Biochemist: The target is a PqqD family protein from a Paludibacteraceae bacterium: MKIRIKSDIALSKTGFVFNPQTGESFSLNPMGSEIFCLLRDGFSTEEVVKIITDRFDVSAHSFSTDLDDFVAMLRRYELTDEA

The starting binder is a nanobody, numbered sequentially along its chain: QVQLVESGGGVVQTGDSLMLSCTVSGHTSSTDAVGWFRQTPRKQREFVAAIRWSGGSTIYGNSVKGRFTVSRDNAKNMVYLRMNSLKPEDTAVYFCAVAVERSFGLITISPYDYWGQGTQVTVSS

Structure prediction before any mutation:
Amino acid sequence: MKIRIKSDIALSKTGFVFNPQTGESFSLNPMGSEIFCLLRDGFSTEEVVKIITDRFDVSAHSFSTDLDDFVAMLRRYELTDEA
Amino acid sequence: QVQLVESGGGVVQTGDSLMLSCTVSGHTSSTDAVGWFRQTPRKQREFVAAIRWSGGSTIYGNSVKGRFTVSRDNAKNMVYLRMNSLKPEDTAVYFCAVAVERSFGLITISPYDYWGQGTQVTVSS
């Protein structure tokens, strides 16, 4: 699944995210920042799962569930271009 | 129930320094960071600075880097924003806010859900 991150969302190198349309602000840990960048760069959720599970000792099923929850959070805070 | 109270705002001259304080009560183990934000007449809220609750690492917005310092006094549950070399562009209502950690496995996202009422800073030319 491909996630469209809004083009005006700012991400700092320390994981700070700002949505200028809503005024919402977030901190991401290093993992969250990496995943956010992968999604913004056009990787699908399936590609992100492969990238992360190749680097960490986690099951694809477990991580895929966590990634779905993270994406749902991004949508709830209006960081994506679809509801 | 996190509560935040800002203080220390006022009217100063270009080039002056000012220190804002934020009293943070009711924080929990899920408290990730305290941030400073400002709102100008242009209506867009701007990130100023933040300090992580654990470990004390800091981050600064580009427009204030090198001029402002965020710090924390653990014993007093206080967060400070020292503002040096103030400019008229720094005129705003300043808010402190708390980001609370949400984790999904290895992924952590910490939205700023708790806000103070703000303190006015006015920098005259």

Structural biologist: Nothing here is measured; every structure and every effect on binding is a model's prediction.

Biochemist: The first trial is S110→T in the binder's CDR3. The serine rests against target S27, and their backbones share a hydrogen bond. Would this change leave the nanobody binding any differently?

Structural biologist: Yes, it is predicted to bind more weakly, with no reliable pose. Threonine's extra methyl may crowd this close backbone pairing. The starting design remains our template, the best so far.

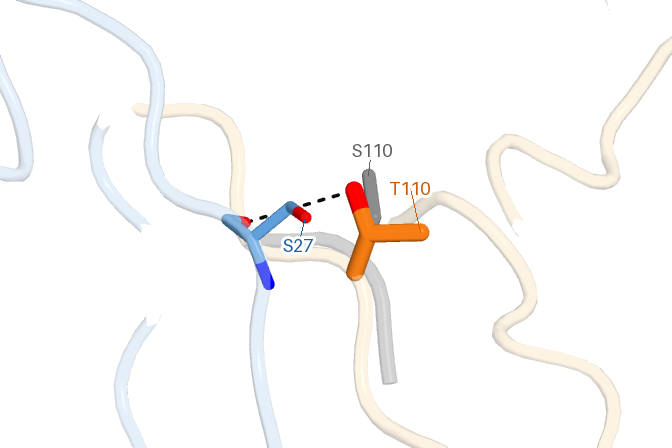
S110→T beside target S27, with the old side chain gray, the new one orange and target residues blue. In every panel, a dashed line is a polar contact in that particular model; the discussion ignores those that don't recur across predictions.

Biochemist: Binder I109 sits against target F26, L28, F70 and M73. Could I109→Q give a tighter hold?

Structural biologist: No, the predicted hold is far looser, and no convincing pose emerges. Those neighbors form a hydrophobic pocket, where a polar amide would probably lack hydrogen-bond partners.

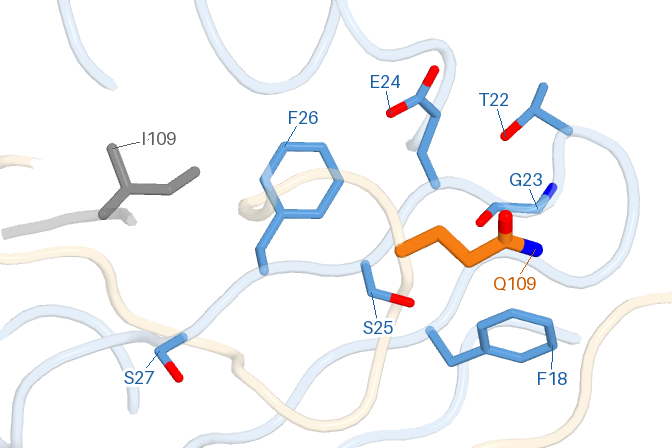
I109→Q laid onto the earlier pose, with target F18 and T22 through S27.

Biochemist: Binder T108 touches target N29, hydrogen-bonding through both backbone and side chain. Is T108→I a gain-of-affinity change?

Structural biologist: No, predicted affinity is about the same, so the template keeps threonine. Isoleucine preserves the packing and backbone bonds, which suggests the hydroxyl's bond is dispensable.

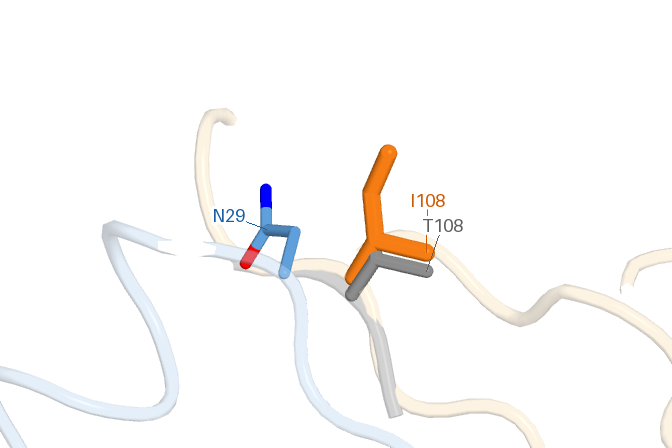
T108→I next to target N29.

Biochemist: Also in CDR3, R102 lies against target M73. Does R102→Y damage the interface?

Structural biologist: No, it likely benefits binding, and this becomes the template. Tyrosine touches the same methionine, and an aromatic ring plausibly suits that nonpolar, sulfur-containing side chain better than a charged arginine does.

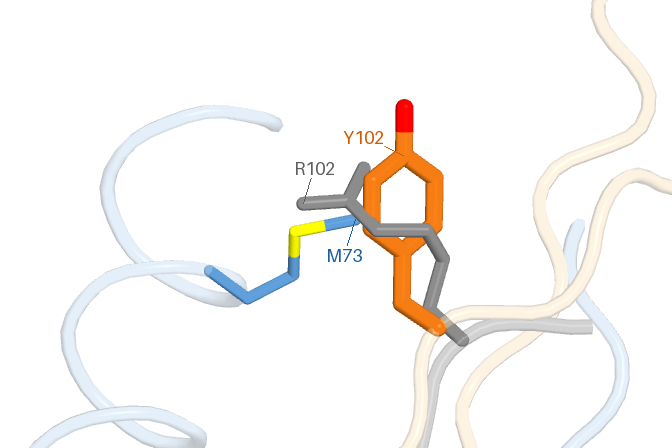
R102→Y next to target M73.

Biochemist: Binder Y112 covers target F16, S25 and F26, and pairs its backbone with S25. Does Y112→H reduce affinity?

Structural biologist: Yes, predicted affinity falls sharply, and the complex has no dependable pose. The smaller, more polar histidine probably covers this aromatic stretch of strand poorly.

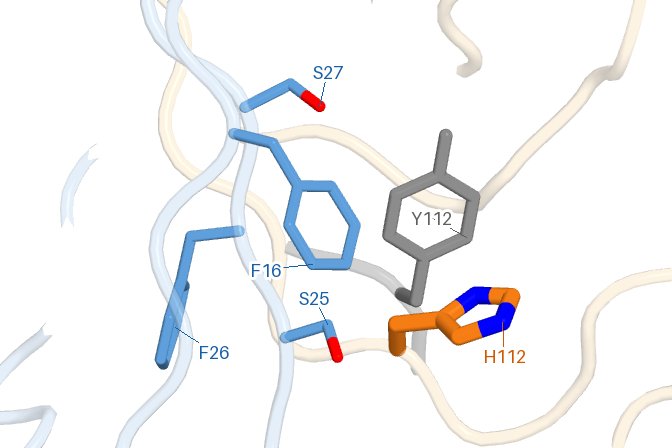
Y112→H with target F16, S25, F26 and S27.

Biochemist: G105 in CDR3 only grazes target D66. Will G105→N let the binder engage more strongly?

Structural biologist: No, much less strongly in the prediction, with no settled pose. So light a contact doesn't explain that. Perhaps the loop needs glycine's backbone freedom, or has no room for a side chain.

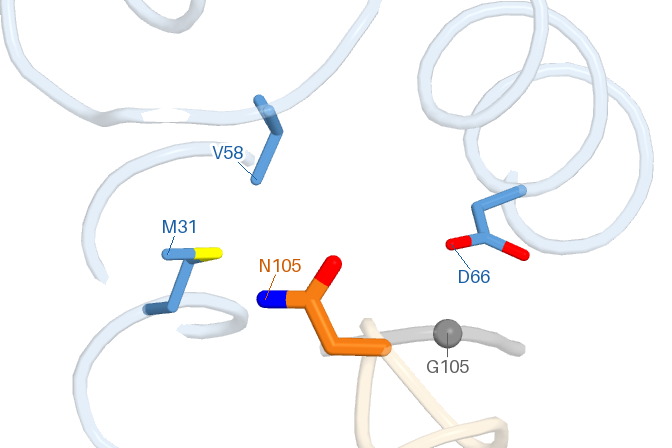
G105→N with target M31, V58 and D66.

Biochemist: Back to binder S110, still paired with the backbone of target S27. Would S110→E alter binding?

Structural biologist: Yes, it is predicted to weaken. The backbone bond survives, though binder P111 loses contact with target M73. Threonine and glutamate are both larger than serine, so this site may favor a small residue.

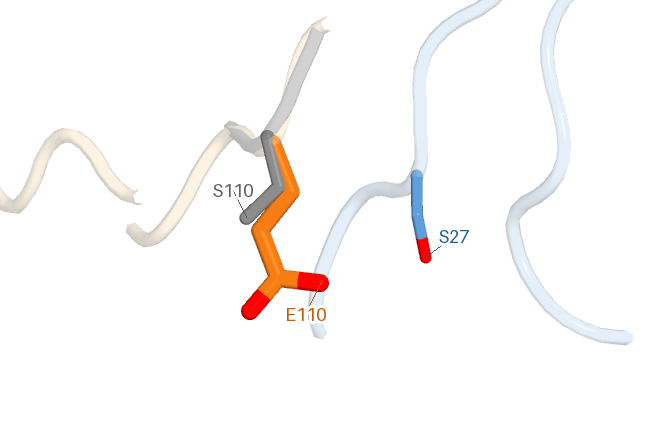
S110→E beside target S27.

Biochemist: Binder I109 fills the pocket by target F26 and F70, while Y112 lies along the S25 strand. Could I109→A/Y112→H tighten the hold?

Structural biologist: No, the modelled hold is far looser, and the pose is uncertain. Histidine alone already does that. Alanine may leave the pocket underfilled, but its share can't be separated.

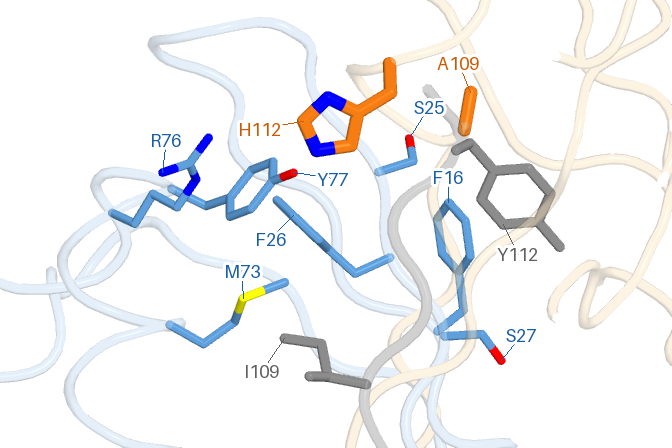
I109→A/Y112→H laid onto the earlier pose, with target F16, F26, M73 and Y77 among the residues drawn.

Biochemist: On the target's helices, binder F104 touches D66, D69, F70 and M73, and I107 touches I35, F63, D66 and F70. Does F104→Y/I107→Y gain affinity?

Structural biologist: No, computed affinity drops steeply, with no trustworthy pose. Both changes add bulk and a hydroxyl at sites that may already be snug, and either could be responsible.

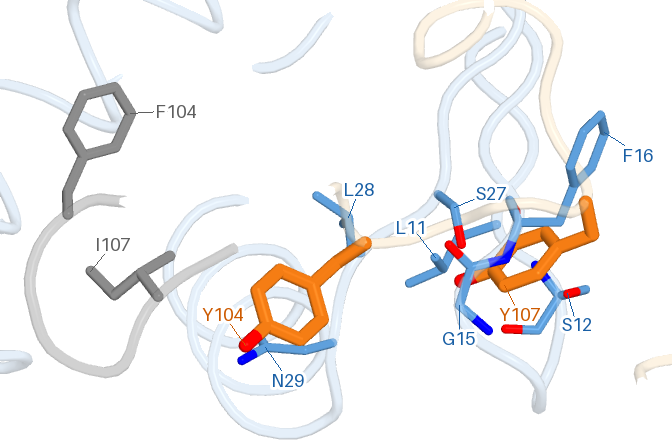
F104→Y/I107→Y laid onto the earlier pose, with target F16, S27, L28 and N29 among the residues drawn.

Biochemist: In CDR1, A33 makes no steady contact with the target. Does A33→L harm the interface?

Structural biologist: No, binding likely benefits, and leucine joins the template. It just brushes target S27, while binder Y112 gains a hydrogen bond to that serine. Binder R45 loses its bond to target G23, and P111 its contact with M73. The contacts don't clearly explain the gain, though leucine may help support CDR3.

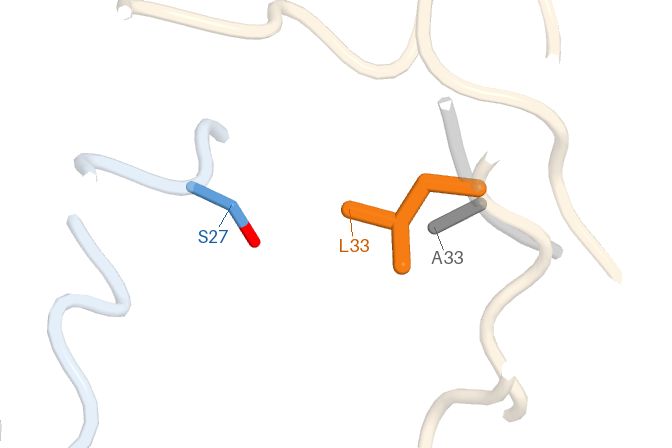
A33→L near target S27.

Biochemist: Binder L106 touches target M31 and bonds through its backbone to N29. Y112 now lies along S25, F26 and S27. Does L106→F/Y112→D reduce affinity?

Structural biologist: Yes, severely by prediction, and no clear pose remains. Aspartate replaces a broad ring with a short, charged group, and phenylalanine may crowd the loop. This trial can't tell those effects apart.

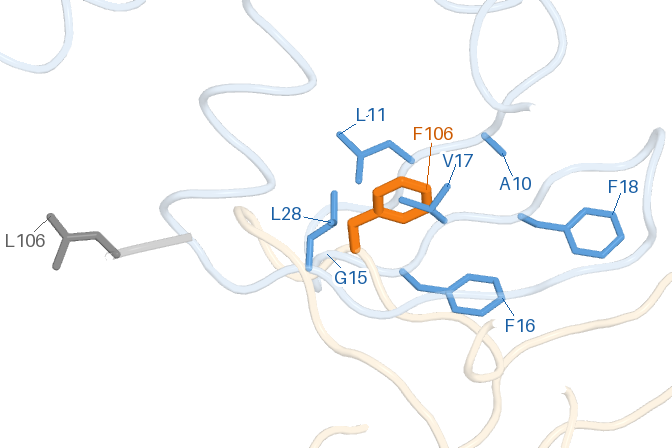
L106→F from this pair, laid onto the earlier pose, with target L11, F16, F18 and L28 among the residues drawn.

Biochemist: Binder Y102 touches target M73, which also lines the pocket around I109. Will Y102→E/I109→G engage the target more strongly?

Structural biologist: No, far less strongly in the model, which finds no firm pose. Glutamate puts a charge beside methionine, and glycine would empty the pocket. Either might be costly.

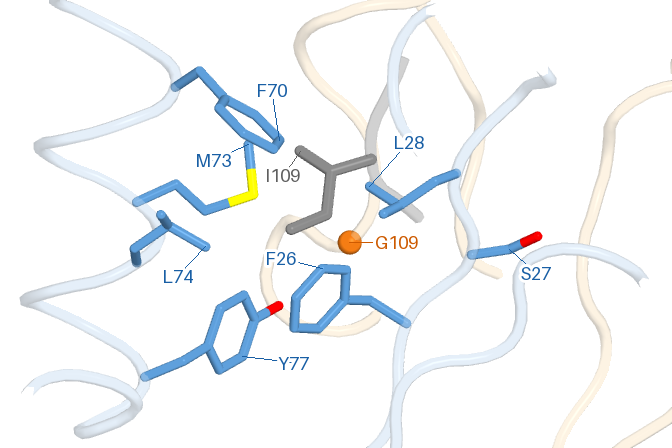
I109→G from this pair, with target F26, L28, F70 and M73 among the residues drawn.

Biochemist: Binder F104 spans target D66, D69, F70 and M73. Would F104→I make any difference?

Structural biologist: Yes, predicted binding is weaker. Isoleucine keeps the first three contacts but misses M73. Binder I107 also loses target F63, although framework Q44 picks up P20. The ring's reach seems to matter beyond hydrophobicity alone.

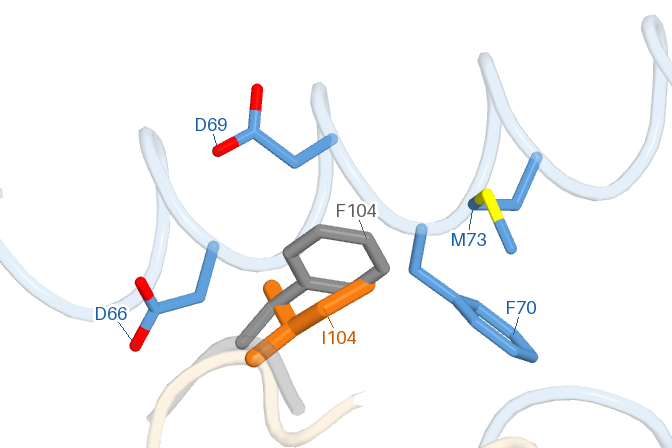
F104→I with target D66, D69, F70 and M73.

Biochemist: With F104 still on that helix and Y112 along target S25 to S27, could F104→D/Y112→W give a tighter hold?

Structural biologist: No, the expected hold is much looser. Tryptophan keeps the bonds to S25 and S27 and packs against F16 and F26, but the new aspartate sits near target D66 and D69. Binder I107 loses F63, and T108 loses one bond to N29. Charge repulsion is a plausible cause, though neither change is tested alone.

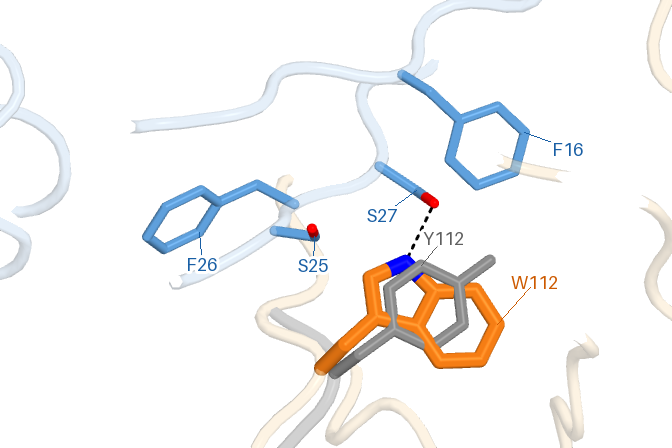
Y112→W from this pair, with target F16, S25, F26 and S27.

Biochemist: Binder L33 only skims target S27, while L106 touches M31 and bonds to N29. Is L33→Y/L106→S a gain in affinity?

Structural biologist: Yes, predicted affinity improves, and both enter the template. Tyrosine packs against S27, while serine gives up M31 but keeps the backbone bond. Binder P111 regains target M73, and D113 gains a hydrogen bond to Y77. The loops may seat better, but neither change can take the credit alone.

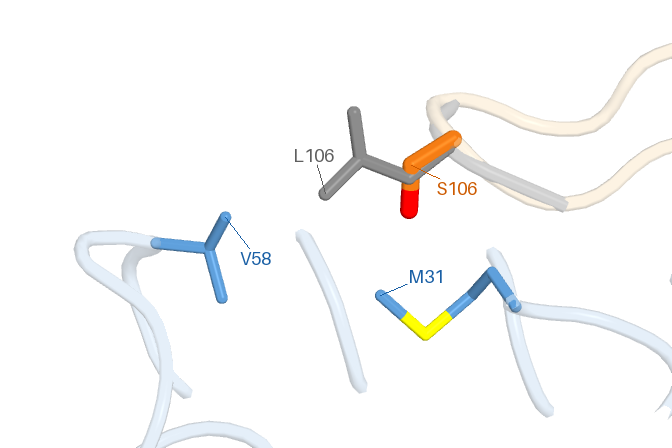
L106→S from this pair, with target M31 and V58.

Biochemist: In this template, Y112 covers target F16, S25 and F26 and bonds to S25 and S27. Does Y112→D by itself damage the interface?

Structural biologist: Yes, binding likely suffers badly, and no credible pose is found. As with histidine, losing the large ring probably leaves the aromatic patch poorly covered. This change could account for the earlier result with L106→F/Y112→D.

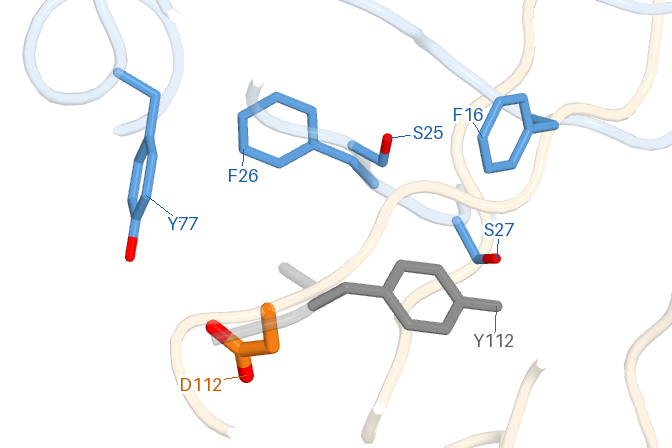
Y112→D laid onto the earlier pose, with target F16, S25, F26, S27 and Y77.

Biochemist: T31 in CDR1 has no steady target contact, and T108 bonds to target N29. Does T31→I/T108→L lower affinity?

Structural biologist: Yes, the prediction is far lower. I31 still makes no steady contact, and L108 keeps the backbone bonds but lacks the hydroxyl's. Binder Y112 loses its bond to target S27, while Q44 gains contact with P20. Since isoleucine at 108 is tolerated without a hydroxyl, these contacts hardly explain so large a drop.

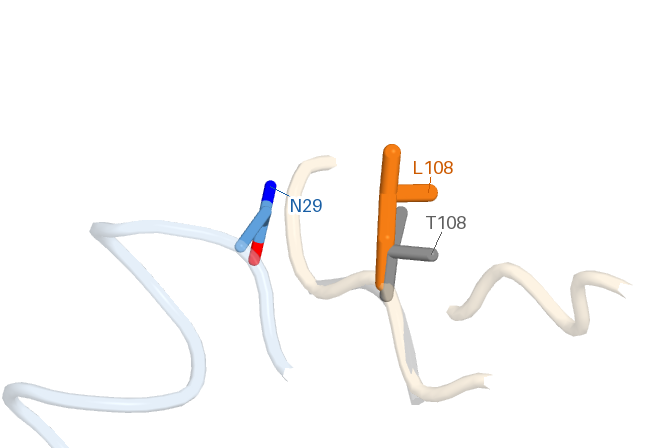
T108→L from T31→I/T108→L, beside target N29.

Biochemist: T108 still holds target N29, and binder D113 bonds to Y77 while sitting near the like-charged E24. Will T108→L/D113→S strengthen engagement?

Structural biologist: No, modelled engagement is far weaker. Leucine again keeps the backbone bonds, and S113 makes no steady contact. Binder Y33 loses target S27, and Y112 loses F16. Both pairs containing T108→L fare poorly, so that position may prefer the beta-branching of threonine or isoleucine, but leucine is never tested alone.

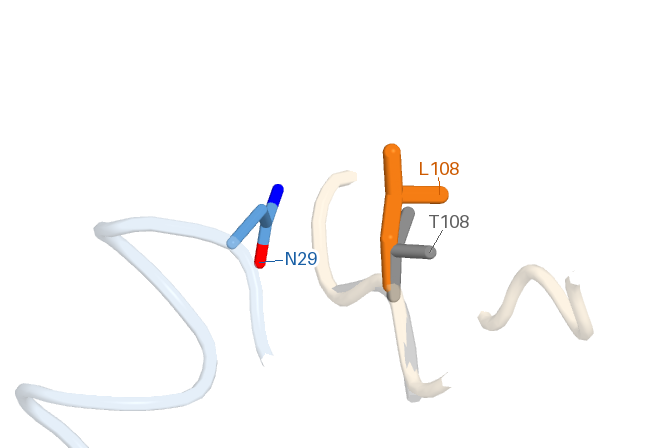
T108→L from T108→L/D113→S, beside target N29.

Biochemist: Which design comes out best overall?

Structural biologist: The one carrying A33→Y/R102→Y/L106→S. It is predicted to bind far better than the start, with a confidently modelled interface. Its sequence is: QVQLVESGGGVVQTGDSLMLSCTVSGHTSSTDYVGWFRQTPRKQREFVAAIRWSGGSTIYGNSVKGRFTVSRDNAKNMVYLRMNSLKPEDTAVYFCAVAVEYSFGSITISPYDYWGQGTQVTVSS

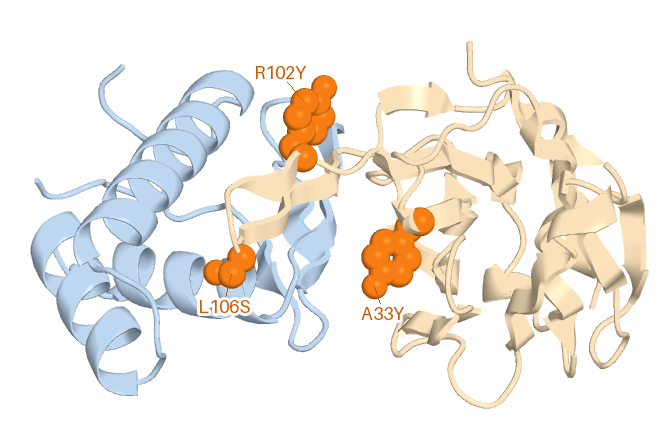
The final complex, with the target pale blue, the binder pale orange and side chains that differ from the start as orange spheres.

Biochemist: What does this target want from a binder?

Structural biologist: The predictions favor a CDR3 that pairs its backbone with target S25, S27 and N29 through binder positions 112, 110 and 108, while placing nonpolar side chains against the neighboring strand and helices. That means isoleucine at 109 in the F26, L28, F70 and M73 pocket, tyrosine at 112 over F16 and F26, and phenylalanine at 104 reaching F70 and M73. I107 lies against I35, F63 and F70, though it is never varied alone.

Around that core, they favor tyrosine at 102 beside M73, glycine at 105, a small serine at 110, and threonine or isoleucine at 108. Position 33 does better with more bulk than alanine, and tyrosine there is favored together with serine at 106.

They argue against a polar residue at 109, smaller polar or charged residues at 112, and extra bulk at 105 or 110. With less certainty, because the evidence comes from paired changes, they also disfavor leucine at 108, tyrosines at both 104 and 107, and a negative charge facing target D66 and D69.